User: The target is the DUF7659 family protein from Tenacibaculum maritimum.

Target sequence: MDLKKITYQQFKSIANEKYNSINIHFAFNEEQYKNILEKLEVKKGEESDKICKVGGGIMLKTEVHLLGKYYKWFNEQVDSLMKRDSYVYQMFYYEFSNHEAQISGDYEEVAKEFVSDLEDPRINKIYQKAKTNHWLFCIKNDQF

Starting minibinder: MDKEVEKAIKEFVEKAAKKYGLSEKEAEKLAKDIEKMYKRLSGFHGPSLAGALKYTLEEFLKKR

Backbone model:
Amino acid sequence: MDLKKITYQQFKSIANEKYNSINIHFAFNEEQYKNILEKLEVKKGEESDKICKVGGGIMLKTEVHLLGKYYKWFNEQVDSLMKRDSYVYQMFYYEFSNHEAQISGDYEEVAKEFVSDLEDPRINKIYQKAKTNHWLFCIKNDQF
Amino acid sequence: MDKEVEKAIKEFVEKAAKKYGLSEKEAEKLAKDIEKMYKRLSGFHGPSLAGALKYTLEEFLKKR
């Protein structure tokens, strides 16, 4: 993976593919939980021996290390990618479109879903540029 | 952030603070670290609260 050139959308695709290979499941009711156990081939009475609950997620104990490996990799990539101004710009622009921020005008609220440091001078400058360009594009192209 | 997600993060941090003897300052930092991780994941594979909570706590404890 070329961190100097990869776009936000390209990284999303790679990361989503890696995550989808991890056998973690989420149940919000008993029926869903039973279906997950069947999918994982865990018999009644085996849950405490074979299942690990990870913040509401359910997976085999033997596979928990794969989740940790993924998140370590993910954070290392994002730490590097966020240092590239073009990547951060692409993230804001894409997500403004994805969330249709021009409709509500709540660009700041959308941006805050993706960064915790929007007030940082560097991040804010990129945010303001992406917001301005996205808003002007929407006006020009009647995206309201 | 979803109010249910905020509540889940708060409850998780409270439990971790009791289990590991975290100071109020440490608990606040853990909550901030979890929120940061959750926001990084917002654009990917859907919100994965399980990953944000578990991984962030493990990394926090290593650096404590």

Reply: None of these binders has been made or assayed, so every structure and outcome is a prediction.

User: What do F44Y in the binder's helix 2 and A50K in helix 3 do?

Reply: Predicted affinity decreases. Binder Phe44 nestles among target Tyr8, Phe11, Lys12, Ala15 and Phe74. Tyrosine adds a hydrogen bond to target Tyr87 but leaves Ala15, while Lys50 only grazes target Gly55, where alanine packed. Either mutation could be responsible.

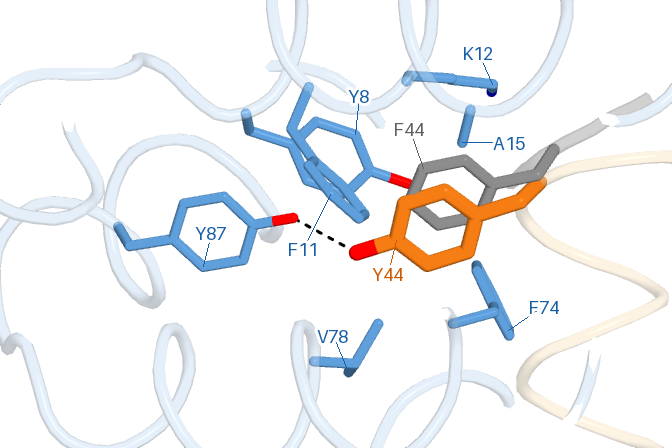
F44Y among target Tyr8, Phe11, Phe74 and Tyr87, with the old side chain gray, the new one orange and target residues blue. Throughout, dashed lines are the polar contacts of just the one model drawn; the text counts only contacts that most of the models share.

User: What about K39L with Y55P?

Reply: This candidate scores far below the parent and has no reliable bound model. Binder Lys39 hydrogen-bonds to the backbone of target Lys112 and Val115, which leucine's side chain cannot do. Proline removes a ring resting on target Tyr71 and Lys72, and may distort helix 3.

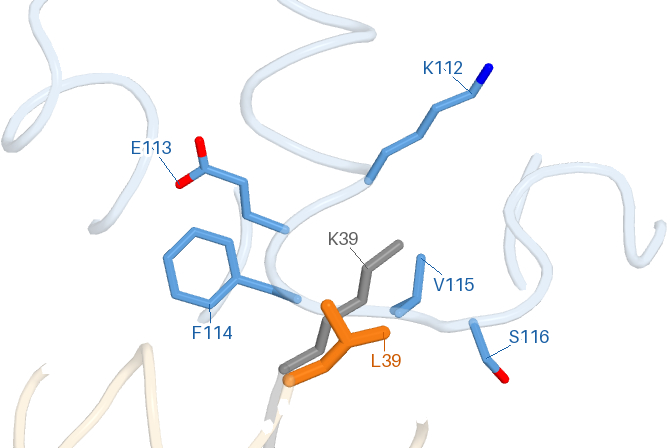
K39L beside target Lys112 through Ser116.

User: And R40W with F44Y, both in helix 2?

Reply: The pair is predicted to be very harmful, leaving the binder's placement uncertain. The parent's Arg40 forms a salt bridge with target Asp79 and a hydrogen bond with Asn75. Bulky, uncharged tryptophan cannot keep that bridge, though Tyr44 may share the blame.

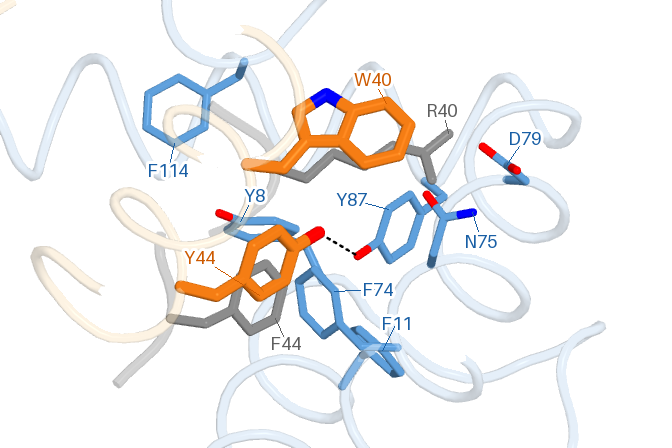
R40W and F44Y with target Tyr8, Phe74, Asn75 and Asp79.

User: How do the neighbors K39F and R40L fare?

Reply: Predicted affinity decreases sharply, and no convincing complex emerges. Two positive binder side chains become hydrophobic, probably forfeiting their polar links to the target's Lys112 and Val115 backbone, Asn75 and Asp79.

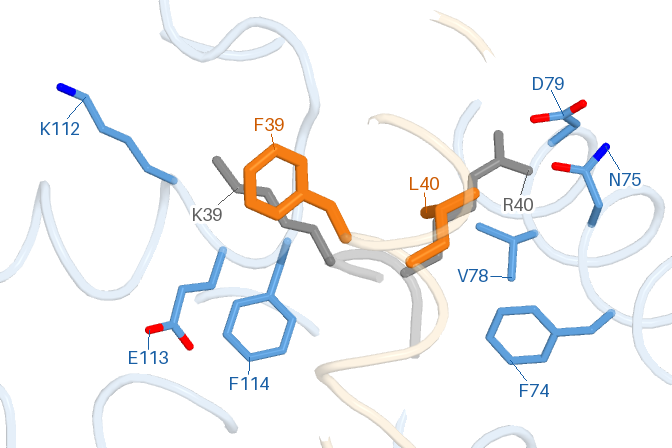
K39F and R40L near target Asn75, Asp79, Lys112 and Glu113.

User: What happens with L49F and T56L in helix 3?

Reply: Predicted affinity increases, and this candidate becomes the parent. Neither original residue touches the target consistently; Phe49 still does not, and Leu56 only brushes target Asn75. Binder Pro47 gains packing against target Tyr19 and Tyr70, so the helix may settle better, but direct contacts do not explain the gain.

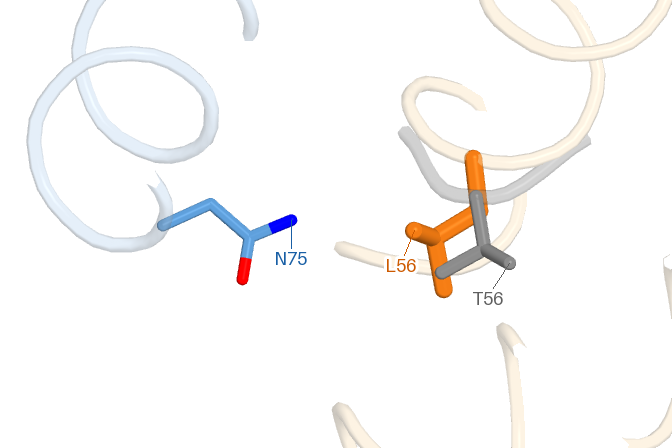
T56L beside target Asn75.

User: Back in helix 2, what about R40N with L41F?

Reply: They score far below the parent. Binder Asn40 hydrogen-bonds to target Asn75 and Asp79, but the salt bridge is gone. Phe41 keeps leucine's contact with target Phe74 and adds Tyr71. Lost charge or added bulk may outweigh that extra packing.

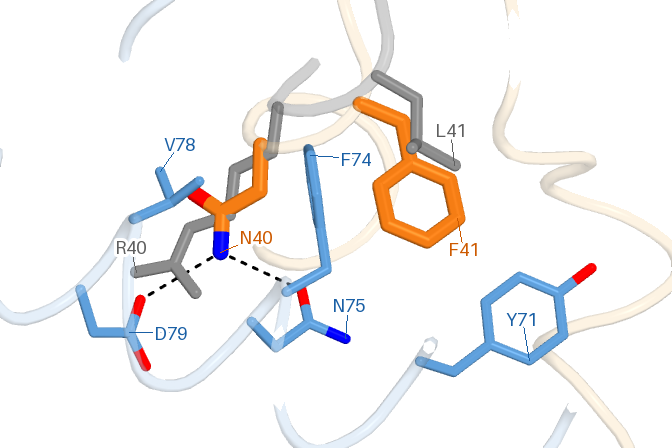
R40N and L41F with target Tyr71, Phe74, Asn75 and Asp79.

User: What if helix 3 takes S48E and F60E?

Reply: The pair is predicted to be helpful, and both carry forward. The binder shifts on the target: Ser48's backbone hydrogen bond to target Tyr71 gives way to Glu48 lying against target Phe26, while position 60 still makes no stable contact.

In this arrangement, binder Phe49 sits among target Tyr19, Ile22, Ile24, Phe26, Leu67, Tyr70 and Tyr71. Burying that ring plausibly explains the gain, though neither mutation can be credited alone.

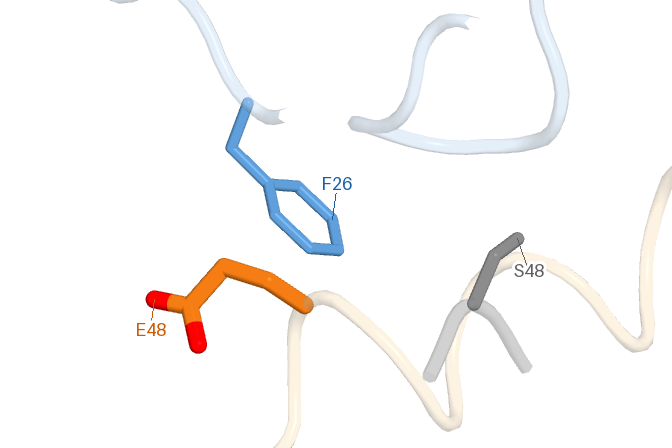
S48E near target Phe26, with the old binder laid onto the new pose.

User: How about G51T with L53M in the same helix?

Reply: Predicted affinity decreases greatly, with no dependable placement. Binder Gly51 skims target Gly55, where threonine may not fit. Leu53 lies against target Tyr71 and hydrogen-bonds to it through the backbone, an arrangement flexible methionine might loosen.

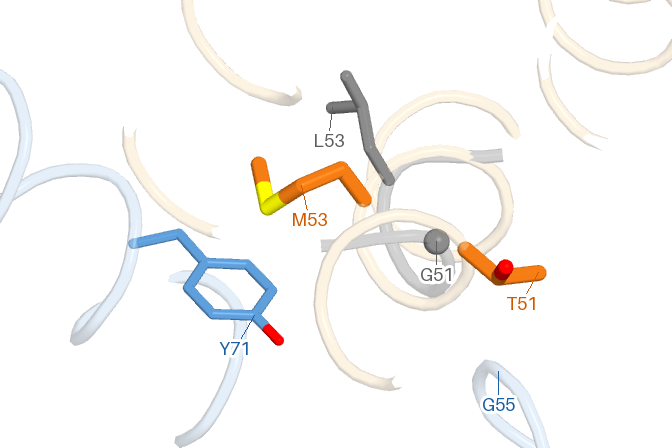
G51T and L53M with target Gly55 and Tyr71.

User: What do F44L and F49L do together?

Reply: They are predicted to be very harmful, and the bound structure becomes uncertain. Each binder phenylalanine occupies an aromatic-rich target pocket, Phe44 by Phe11 and Phe74, and Phe49 by Tyr19 and Phe26. Leucine is hydrophobic too, but probably lacks the size and flat face to fill them.

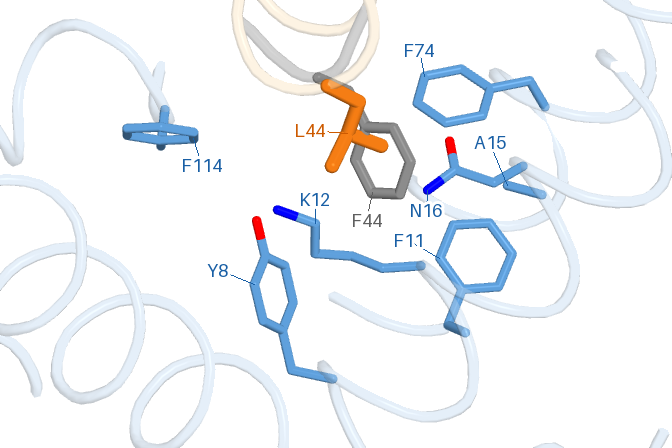
F44L among target Tyr8, Phe11, Ala15 and Phe74.

User: And F49A with A52I?

Reply: This candidate scores far below the parent. Binder Ala49 vacates the pocket, keeping only a faint touch on target Tyr71. Ile52 adds target Ile24 and Tyr71 to alanine's contact with Val54, but that apparently cannot replace the ring. The backbone hydrogen bonds from binder Ala50 and Leu53 to Tyr71 also vanish.

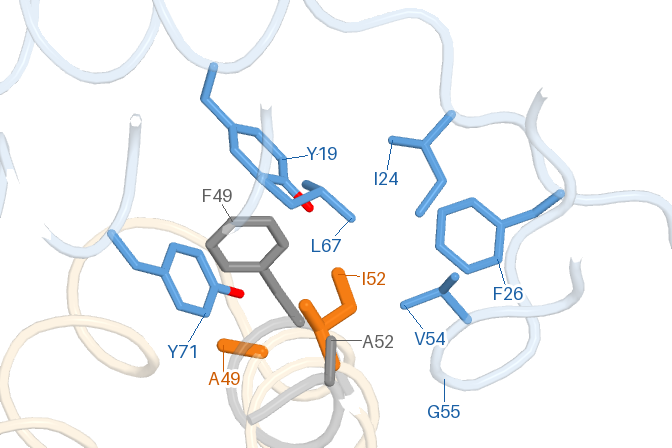
F49A and A52I with target Tyr19, Ile24, Val54 and Tyr71.

User: What does L53V do alone?

Reply: It brings a large decrease in predicted affinity. Valine loses leucine's packing and backbone hydrogen bond with target Tyr71, and binder Phe49 loses target Ile24, Leu67 and Tyr70. Shorter, beta-branched and less suited to helices, valine seems to unseat this part of helix 3.

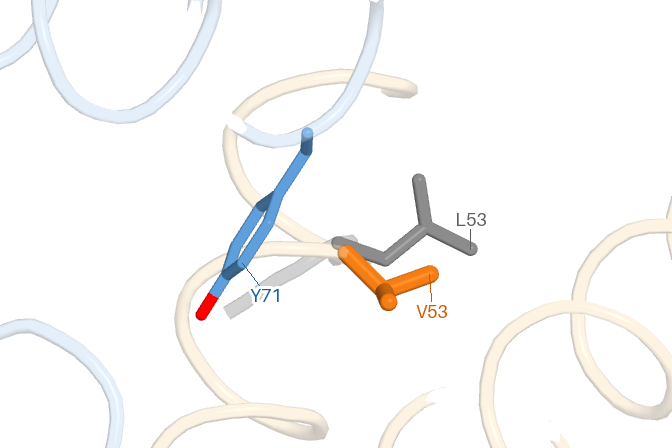
L53V beside target Tyr71.

User: What about F44Y paired with F49L?

Reply: The combination is predicted to be harmful. Binder Tyr44 hydrogen-bonds to target Tyr87 but gives up Lys12 and Ala15. Leu49 reaches only target Tyr19 and Tyr71 in the pocket phenylalanine filled. Both sites appear to fit less well.

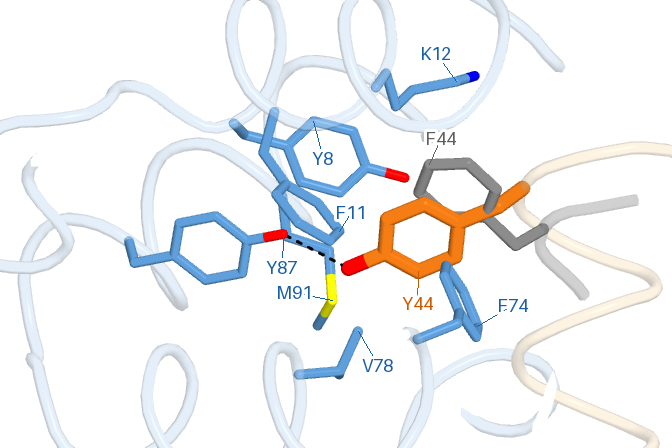
F44Y among target Tyr8, Phe11, Phe74 and Tyr87.

User: How does G43A in helix 2 fare?

Reply: It scores above the parent and is kept. Binder Gly43 hardly reaches target Glu113 and Phe114, whereas alanine's methyl group rests against both. Elsewhere, binder Glu48 gains target Phe28, and binder Ala52 gains target Leu67. Alanine probably fills a small gap and may also steady the helix.

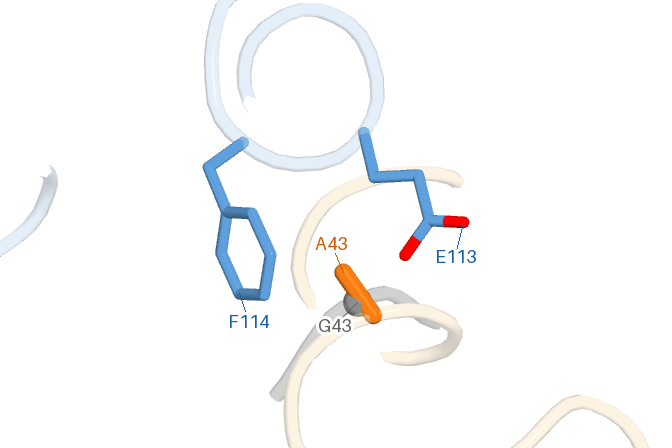
G43A beside target Glu113 and Phe114.

User: What comes of F44L with L53R?

Reply: Predicted affinity decreases steeply, and the binder cannot be placed with confidence. Leu44 removes the ring that meets target Tyr8, Phe11 and Phe74, while Arg53 brings a charge where leucine lies against target Tyr71. Either could be costly.

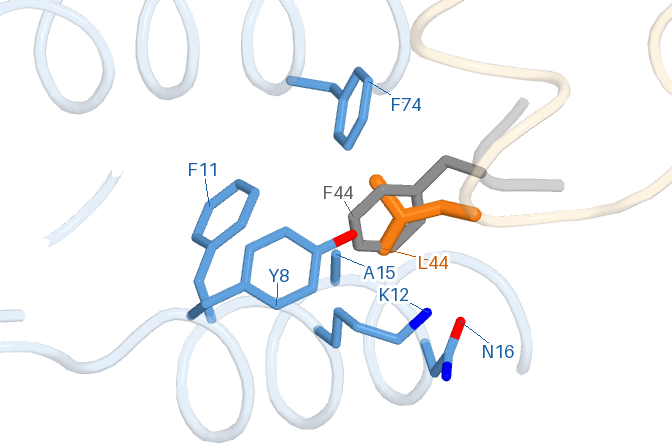
F44L with target Tyr8, Phe11, Lys12 and Phe74.

User: And K15E with Y20L in helix 1?

Reply: They are predicted to be harmless, scoring about level with the parent, which stays unchanged. Neither binder position has a lasting target contact before or after, which likely explains the indifference.

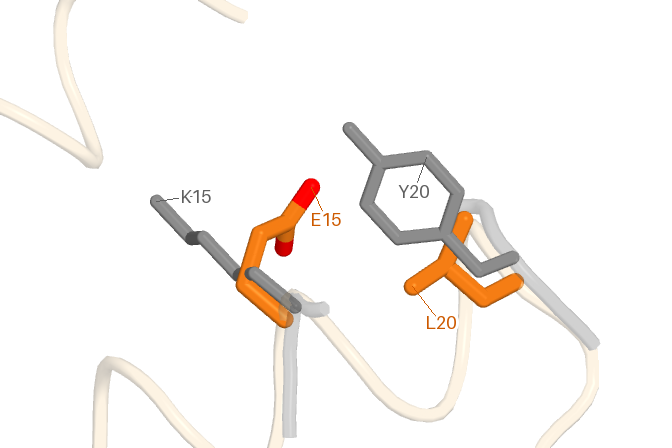
K15E and Y20L, with no target residue close enough to draw.

User: What about A8K in helix 1 together with L53V?

Reply: The candidate scores far below the parent. Binder position 8 stays off the interface. Val53 touches target Tyr71, but its backbone hydrogen bond to that residue is lost, as is binder Ala50's. Valine is the likelier culprit, given its earlier result.

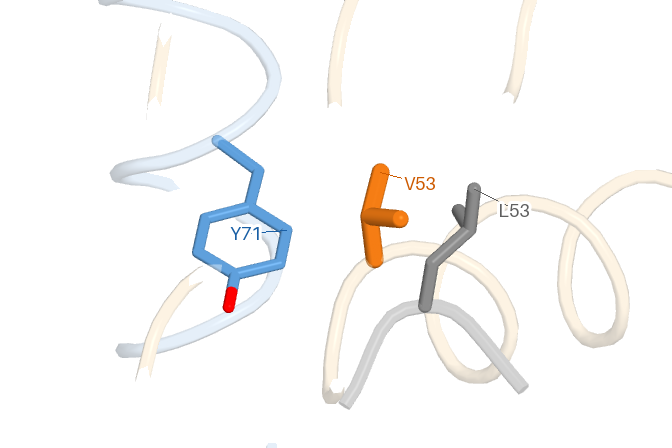
L53V near target Tyr71.

User: And L53V by itself on this parent?

Reply: It is predicted to be very harmful. Val53 still meets target Tyr71, yet the same backbone hydrogen bonds disappear, and binder Glu48 loses target Phe28. Valine thus does the damage without A8K, perhaps by changing how helix 3 sits.

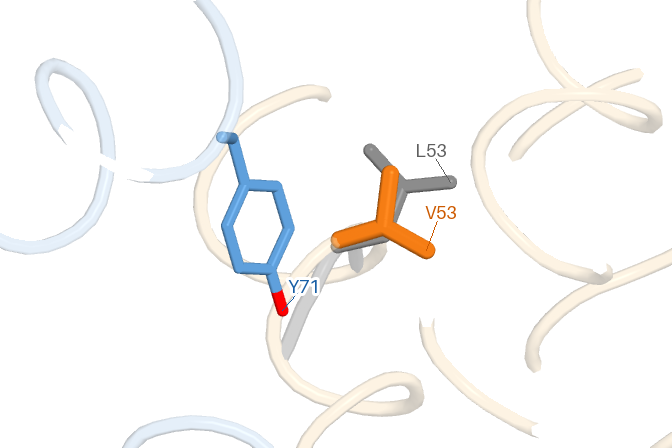
L53V and target Tyr71.

User: Which design is best overall, and what does this target want?

Reply: The best carries G43A, S48E, L49F, T56L and F60E. It scores far above the start, with a confidently predicted interface.

Final sequence: MDKEVEKAIKEFVEKAAKKYGLSEKEAEKLAKDIEKMYKRLSAFHGPEFAGALKYLLEEELKKR

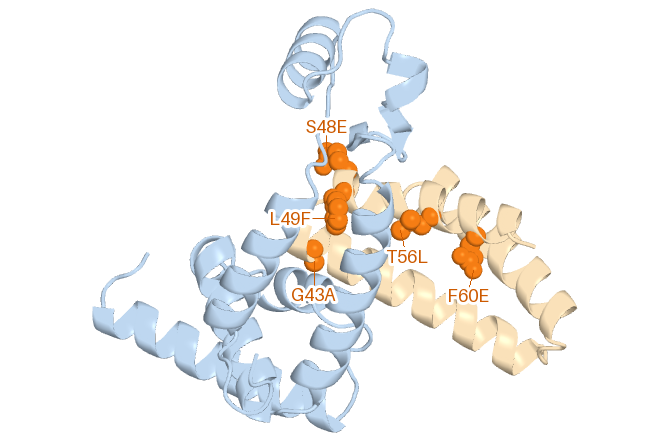
The final complex, with the target pale blue, the binder pale orange and side chains that differ from the start as orange spheres.

The predictions favor phenylalanine at binder positions 44 and 49, one in the target pocket around Tyr8, Phe11 and Phe74, the other in that around Tyr19, Phe26 and Tyr70. They favor leucine at 53, with the backbone of binder residues 49, 50 and 53 hydrogen-bonding to target Tyr71, and Leu56 resting on target Leu67, Gly68 and Tyr71.

In helix 2, they favor positive Arg40 facing target Asp79 and small Ala43 against target Glu113 and Phe114. The binder's Glu48 and Glu60 are supported only as a pair.

The clearest thing to avoid is valine at 53. On evidence from paired mutations, the predictions also disfavor leucine or tyrosine at 44, smaller side chains at 49, uncharged replacements at 39 and 40, and proline at 55.